Researcher: The target is a group-specific protein from Bacillales.

Target sequence: MATWTFSLMITNATDRELEVFHKERTWGIWNTEDIEGKEPMNVPPNTTIQALGIKASTGPNGYECSCSWRDKVPPGEKSYGTISLSLDVPQKSQNRAECLADHQFHIDSWEKLPEKGHNFVRSIIVTNKNS

Starting nanobody sequence: QVQLVETGGGLVQPGGSLRLSCTASGFTGNFYIMNWVRQAPGKGLEWLSLIFSWDGVTSYADSVKGRFTISRDNAKNTLYLQMNSLQPDDTAVYFCARSRGYNPLDPLAYLDHWGQGTQVTVSS

A model of the two together, with the target as the first chain:
Amino acid sequence: MATWTFSLMITNATDRELEVFHKERTWGIWNTEDIEGKEPMNVPPNTTIQALGIKASTGPNGYECSCSWRDKVPPGEKSYGTISLSLDVPQKSQNRAECLADHQFHIDSWEKLPEKGHNFVRSIIVTNKNS
Amino acid sequence: QVQLVETGGGLVQPGGSLRLSCTASGFTGNFYIMNWVRQAPGKGLEWLSLIFSWDGVTSYADSVKGRFTISRDNAKNTLYLQMNSLQPDDTAVYFCARSRGYNPLDPLAYLDHWGQGTQVTVSS
């Protein structure tokens, strides 16, 4: 009996750590690094990791969450912006997902979710537009 | 638990080729990075190459780019390193290693499991 899962790999191609500053789990269980209960992770500069995992709480059920990262800002400098994921993979209706960057951040390689299906892996590259 | 076993090392003449194999077992989770690393006699560790489990993307150290090719066979849980145009300074113990992350400025930082190594000697 396979549990439905979503995994997000982030390649942080910037010189600043991406810190989780908002996370919300509406349905499902965090599952980062395939560890039940493990919440989304900060992403060190110039690093690729699995930054977020979520799975259905029981059997073939949906999952829904949001998570935002912002850069860790050195003294006297300004933020590059925010990276956000909004994810809804319901049991029966259409999947919805967005992965967005603002201000100086740019996201490459995000692919939207298909309307059907419940198991997904996504990998994005975060860059700084001004570098 | 996690076990990595390298085979395929040996003696080869300059200009020759070898293919190393690494058999993996005991992994938990589906998202990992496989790496090749070597250690020449009296030297430190040198990261050589990686492949991502989820999309097959590869990366290479400049010292081996164009001569070495990393690949894997998912059905056999086996990682390969094809080494061509070998030179005496490629002589080293070669390790496969797993990581959960990758930083190109410090590619050894996230290696968490290692094989025992296999000796490659390039000599006339």

Modeller: Every structure and outcome here is a prediction, and none comes from measurement.

Researcher: Numbering sequentially along each chain, what happens on changing the binder's tryptophan 54 to isoleucine in CDR2 and asparagine 103 to glutamine in CDR3?

Modeller: Predicted affinity is much lower, so the starting design remains the baseline. Trp54 lies against the target's Met9 and Thr48, and Asn103 against its Asn46, but the mutant has no reliable placement. Isoleucine may cover too little surface, though either substitution could be responsible.

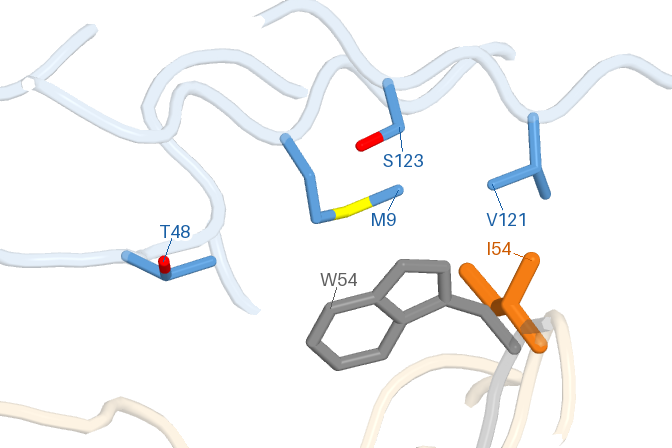
Tryptophan 54 to isoleucine, with the old side chain gray, the new one orange, and target Met9, Thr48, Val121 and Ser123 blue. Each close-up shows one of several predicted models, with close polar atoms joined by dashes; the discussion ignores those that don't recur across predictions.

Researcher: What about glycine 101 to tyrosine and asparagine 103 to threonine, both in CDR3?

Modeller: The pair is predicted to strengthen binding, and both enter the baseline. Gly101 only grazes the target, whereas Tyr101 hydrogen-bonds to target Glu33 and rests against Met41 and Ile49, a mixed patch suited to a ring with a polar tip. Thr103 replaces packing against target Asn46 with a hydrogen bond to its backbone. Either may contribute.

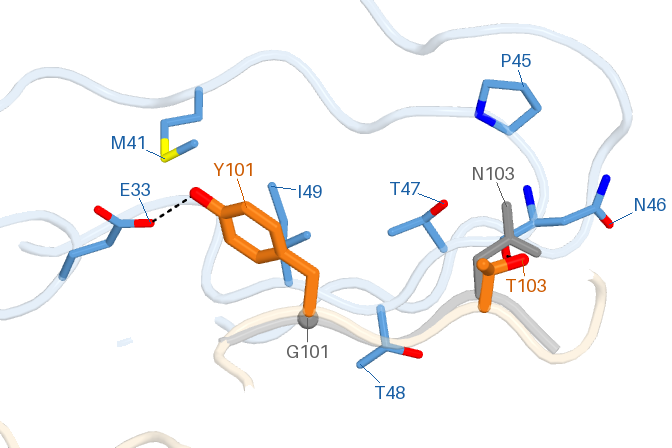
Glycine 101 to tyrosine and asparagine 103 to threonine, near target Glu33, Met41, Asn46 and Ile49.

Researcher: And asparagine 30 to glycine in CDR1, with threonine 103 to histidine?

Modeller: This mutant comes out far behind in the prediction. In the baseline, Asn30 makes a backbone hydrogen bond with target Asp34, and Thr103 bonds to the backbone of target Asn46. The mutant's position is too uncertain to show what becomes of either.

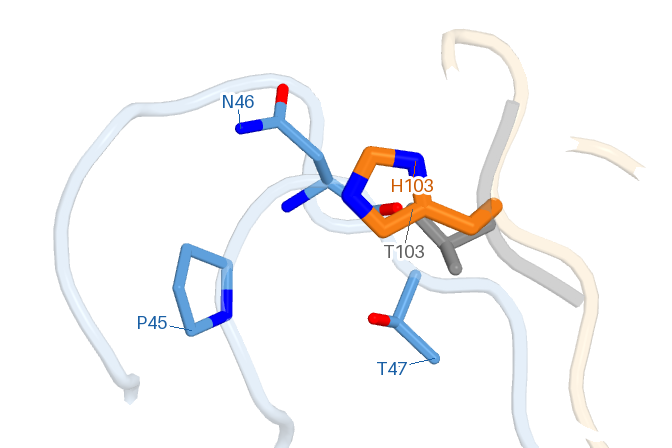
Threonine 103 to histidine, beside target Pro45, Asn46 and Thr47.

Researcher: How about phenylalanine 31 to asparagine in CDR1, tryptophan 54 to valine, and arginine 100 to histidine in CDR3?

Modeller: They are predicted to weaken binding greatly, and no dependable complex emerges. Phe31 spans target Ser7, Met9, Asp34, Gln50 and Val121, sharing Met9 with Trp54, while Arg100 hardly reaches the target. Removing both aromatic side chains plausibly uncovers this partly hydrophobic surface.

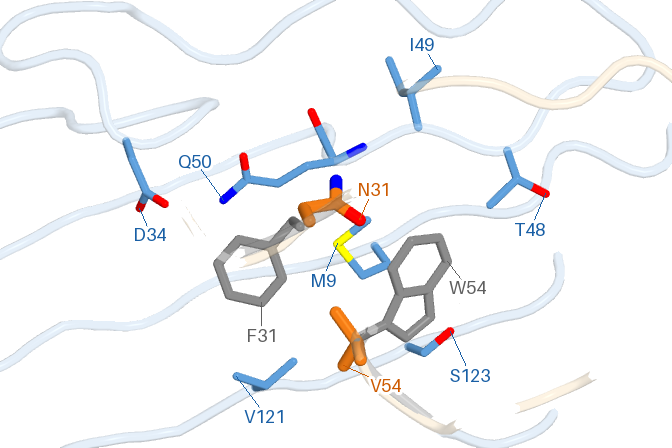
Phenylalanine 31 to asparagine and tryptophan 54 to valine, overlaid on the baseline pose near target Met9, Thr48 and Val121.

Researcher: What do arginine 100 to glutamate and tyrosine 101 to lysine do?

Modeller: Predicted affinity is far lower. Lysine could in principle pair with target Glu33, but it lacks the ring that Tyr101 lays against target Met41 and Ile49, and the new glutamate might repel Glu33. Without a trustworthy structure, both ideas are conjecture.

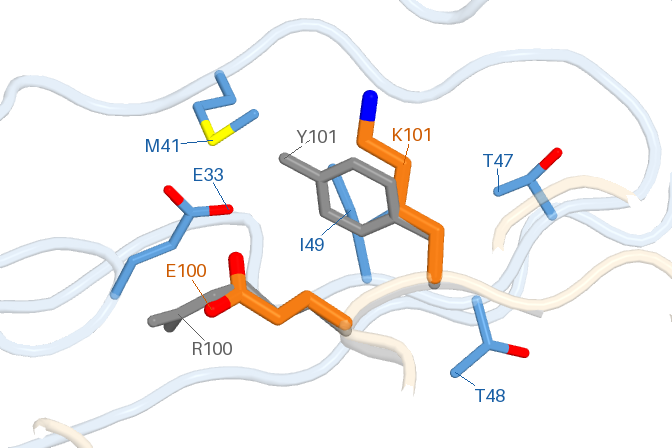
Tyrosine 101 to lysine and arginine 100 to glutamate, near target Glu33, Met41 and Ile49.

Researcher: And tyrosine 102 to leucine with tyrosine 110 to threonine, both in CDR3?

Modeller: That combination is predicted to be very harmful, leaving the binding arrangement unresolved. Tyr102 pairs backbone to backbone with target Thr48, which leucine could also do, and Tyr110 merely brushes target Thr47. These contacts do not explain so large a loss.

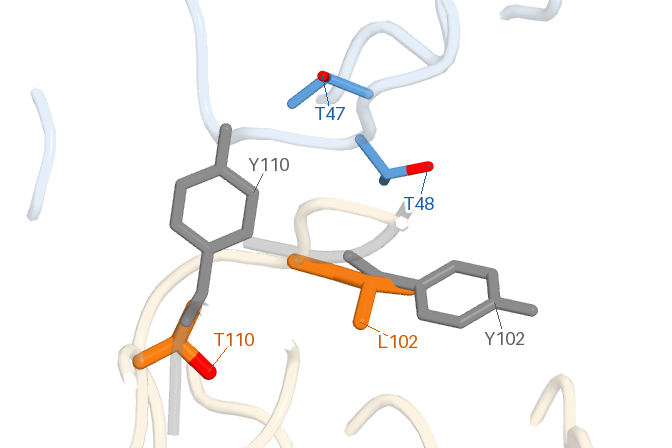
Tyrosine 102 to leucine and tyrosine 110 to threonine, beside target Thr47 and Thr48.

Researcher: What of asparagine 30 to glycine, threonine 103 to histidine and, in CDR3, proline 104 to leucine?

Modeller: This mutant comes out ahead in the prediction, and all three substitutions are kept. Pro104 scarcely meets target Asn46, but Leu104 nestles against Thr11, Ala13, Asn46 and Thr47 and hydrogen-bonds backbone to backbone with Asn46. Gly30 and His103 lose their predecessors' hydrogen bonds. Those two substitutions alone fall far behind the same baseline, so leucine makes the difference, probably through its nonpolar reach and a backbone NH that proline lacks.

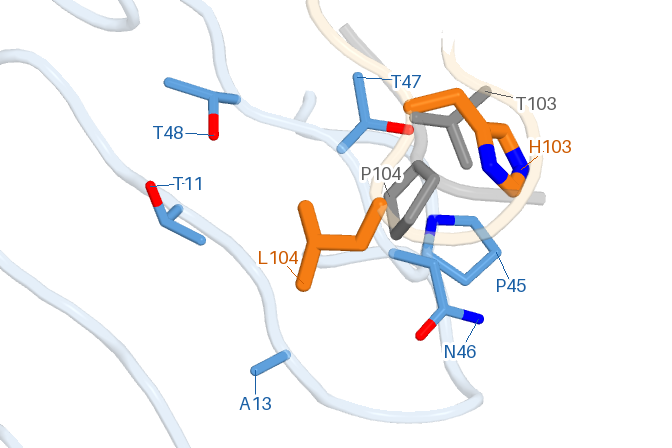
Proline 104 to leucine and threonine 103 to histidine, near target Thr11, Ala13, Asn46 and Thr47.

Researcher: What follows from tyrosine 101 to isoleucine and leucine 104 to alanine?

Modeller: They are predicted to weaken binding sharply. Ile101 touches target Thr47 and Ile49, but its side chain cannot hydrogen-bond to Glu33. Ala104 keeps the backbone bond with target Asn46 while losing leucine's packing. Both losses probably count.

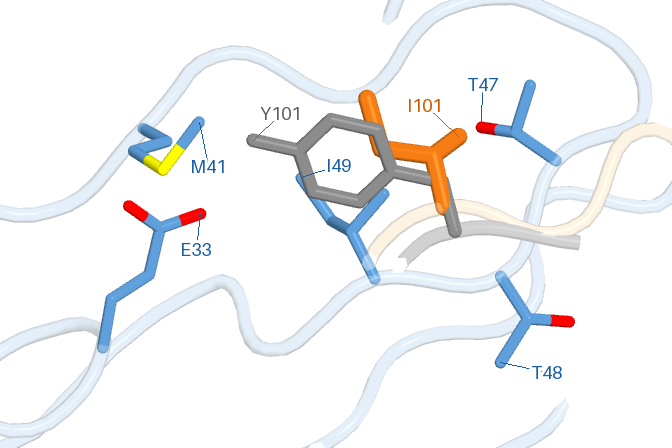
Tyrosine 101 to isoleucine, near target Glu33, Thr47 and Ile49.

Researcher: And tyrosine 101 to tryptophan, histidine 103 to threonine and leucine 104 to serine?

Modeller: Predicted affinity is lower. Trp101 retains the bond to target Glu33 and spreads over Met41, Pro44, Thr47 and Ile49, while Thr103 and Ser104 both bond to the backbone of target Asn46. Serine gives up leucine's packing, which may outweigh the added contacts, although its effect is not isolated.

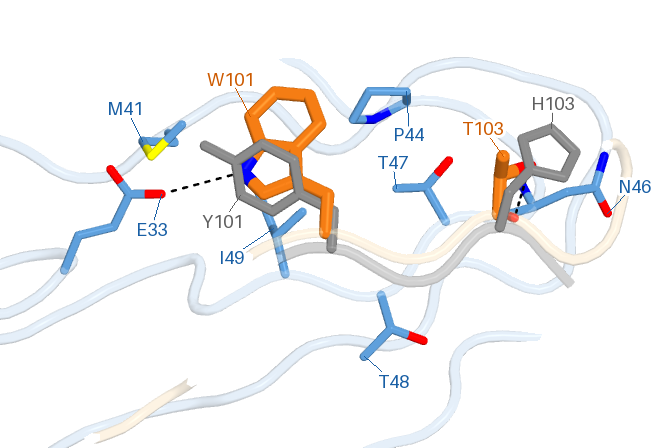
Tyrosine 101 to tryptophan and histidine 103 to threonine, near target Glu33, Met41, Pro44 and Asn46.

Researcher: How do glycine 30 to arginine, tyrosine 101 to isoleucine and histidine 103 to serine fare?

Modeller: They come out behind in the prediction. Arg30 gains a salt bridge and a backbone hydrogen bond with target Asp34, plus a hydrogen bond to Thr5. Ser103, like histidine, makes little contact. However, Ile101 loses the bond to target Glu33 and Leu104 slips off target Ala13, which may cost more than arginine supplies.

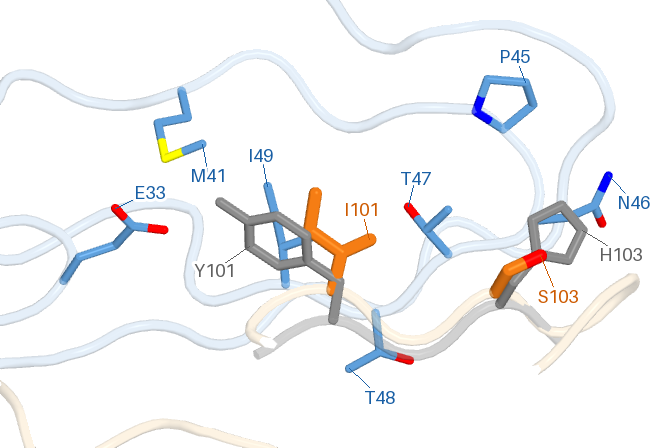
Tyrosine 101 to isoleucine and histidine 103 to serine, near target Glu33, Asn46, Thr47 and Ile49.

Researcher: What about phenylalanine 31 to leucine, tryptophan 54 to phenylalanine and tyrosine 110 to arginine?

Modeller: Together they are predicted to be very harmful, and the binder cannot be placed with confidence. Positions 31 and 54 stay hydrophobic but shrink, so size and shape may matter around target Met9. Replacing Tyr110, which leans on target Thr47, with a charged residue could also contribute.

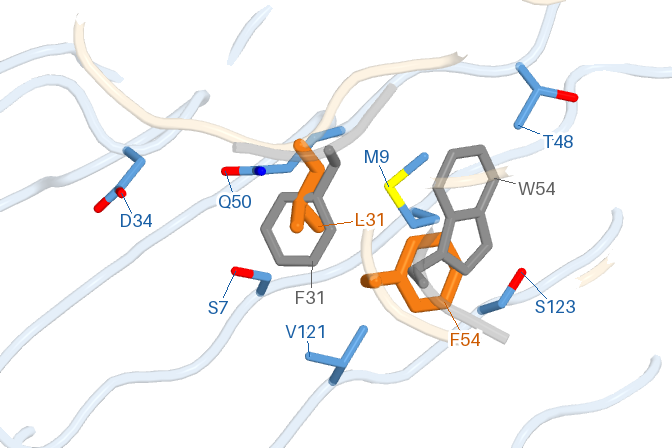
Phenylalanine 31 to leucine and tryptophan 54 to phenylalanine, near target Ser7, Met9, Thr48 and Val121.

Researcher: And valine 57 to isoleucine in CDR2, with arginine 100 to leucine?

Modeller: Predicted affinity is higher, and this becomes the baseline. Neither residue at 57 has lasting contact with the target, and Leu100, like arginine, only skims target Thr48. The binder's Phe31 regains packing against target Asp34, so the effect may be indirect, but the contacts offer no clear explanation.

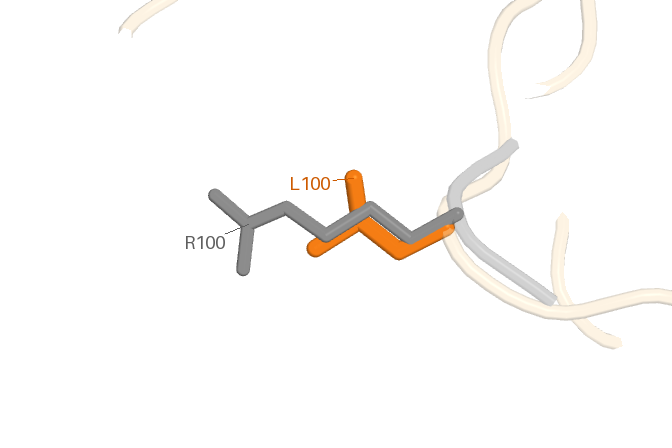
Arginine 100 to leucine, with no target residue near enough to be drawn.

Researcher: What happens with glycine 30 to asparagine and tyrosine 101 to phenylalanine?

Modeller: The pair is predicted to weaken binding. In this baseline Gly30 has a backbone hydrogen bond to target Asp34, and asparagine preserves it. Phe101 sits against target Met41 and Ile49 but has no hydroxyl for Glu33, making that lost bond the likelier cause.

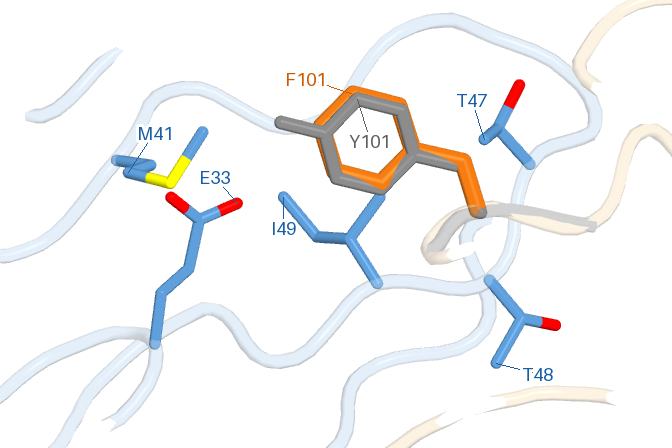
Tyrosine 101 to phenylalanine, near target Glu33, Met41 and Ile49.

Researcher: And glycine 29 to arginine in CDR1, with tyrosine 101 to glutamate?

Modeller: This mutant falls far behind in the prediction. Gly29 has only faint contact with target Asp34, whereas Arg29 lies against target Glu33 and bonds to its backbone. Glu101 still touches target Ile49, but puts a negative charge beside Glu33, probably turning a hydrogen bond into repulsion.

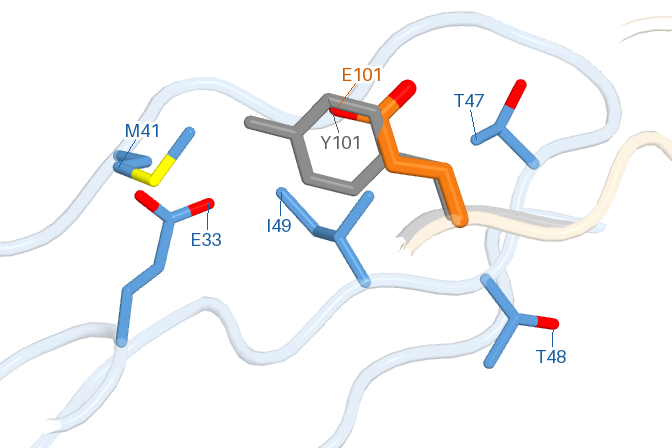
Tyrosine 101 to glutamate, near target Glu33, Met41 and Ile49.

Researcher: How about tryptophan 54 to glutamate and tyrosine 101 to arginine?

Modeller: Predicted affinity is much lower. Glu54 hydrogen-bonds to target Ser7 and Gln50 and touches Val121, but no longer covers Met9 and Thr48. The binder's Phe31 also loses target Ser7, Asp34 and Val121. Arg101 keeps target Ile49 yet makes no bond to Glu33, despite their opposite charges. The new polar contacts seem a poor exchange.

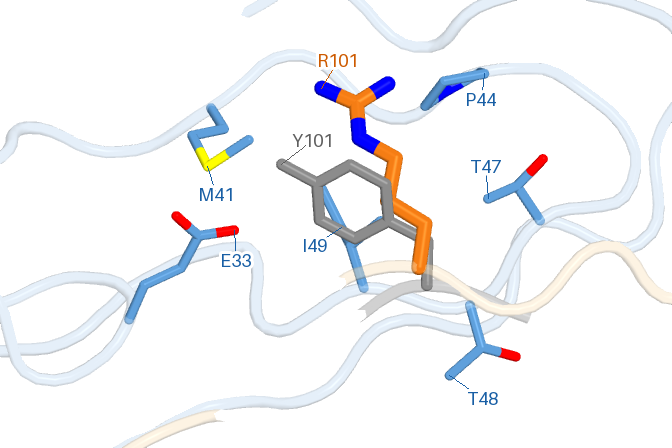
Tyrosine 101 to arginine, near target Glu33, Met41, Pro44 and Ile49.

Researcher: What do tyrosine 101 to glycine and leucine 104 to proline do?

Modeller: These reversions are predicted to weaken binding greatly, with no credible bound arrangement. Glycine has no side chain to reach target Glu33 or Ile49. Proline cannot donate a backbone hydrogen bond to target Asn46 and presumably forfeits leucine's packing too.

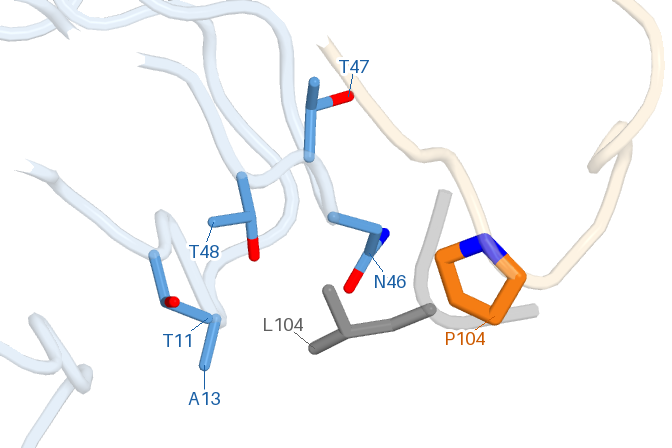
Leucine 104 to proline, near target Thr11, Ala13, Asn46 and Thr47.

Researcher: And phenylalanine 31 to serine with tryptophan 54 to isoleucine?

Modeller: They are predicted to be very harmful, so the baseline stands. The mutant's placement is uncertain, but the smaller side chains probably cannot replace the rings that cover target Met9, Thr48 and Val121.

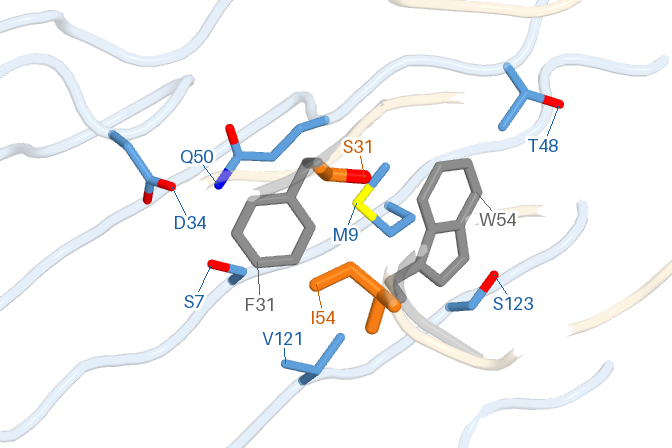
Phenylalanine 31 to serine and tryptophan 54 to isoleucine, overlaid on the baseline pose near target Met9, Thr48 and Val121.

Researcher: Which design is best overall?

Modeller: The one carrying asparagine 30 to glycine, valine 57 to isoleucine, arginine 100 to leucine, glycine 101 to tyrosine, asparagine 103 to histidine and proline 104 to leucine. It comes out far ahead of the start in the prediction, with a confidently modelled interface.

Its sequence is: QVQLVETGGGLVQPGGSLRLSCTASGFTGGFYIMNWVRQAPGKGLEWLSLIFSWDGITSYADSVKGRFTISRDNAKNTLYLQMNSLQPDDTAVYFCARSLYYHLLDPLAYLDHWGQGTQVTVSS

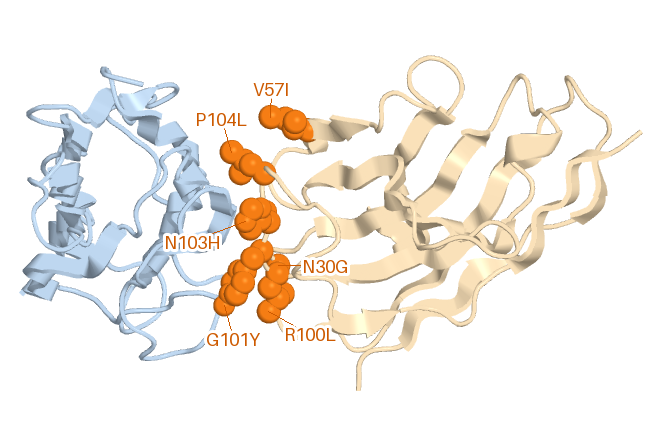
The whole final complex, with the target pale blue, the binder pale orange and side chains that differ from the start as orange spheres.

Researcher: What does this target want from a binder?

Modeller: The predictions favor large aromatics at binder positions 31 and 54, covering the target's strands around Met9, though neither is changed alone. At 101 they favor tyrosine, which both packs against target Ile49 and hydrogen-bonds to Glu33. At 104 they favor leucine, combining a backbone bond to target Asn46 with packing around Thr11 and Ala13. Backbone bonds from Gly30 to target Asp34 and from Tyr102 to target Thr48 support this core, as do Leu105 against target Asn46 and Tyr110 against target Thr47.

The predictions argue against shrinking the aromatics, putting a charge at 101 or removing its hydrogen-bond donor, and placing proline or a small residue at 104. In these mutants, extra polar contacts elsewhere do not make up for such losses.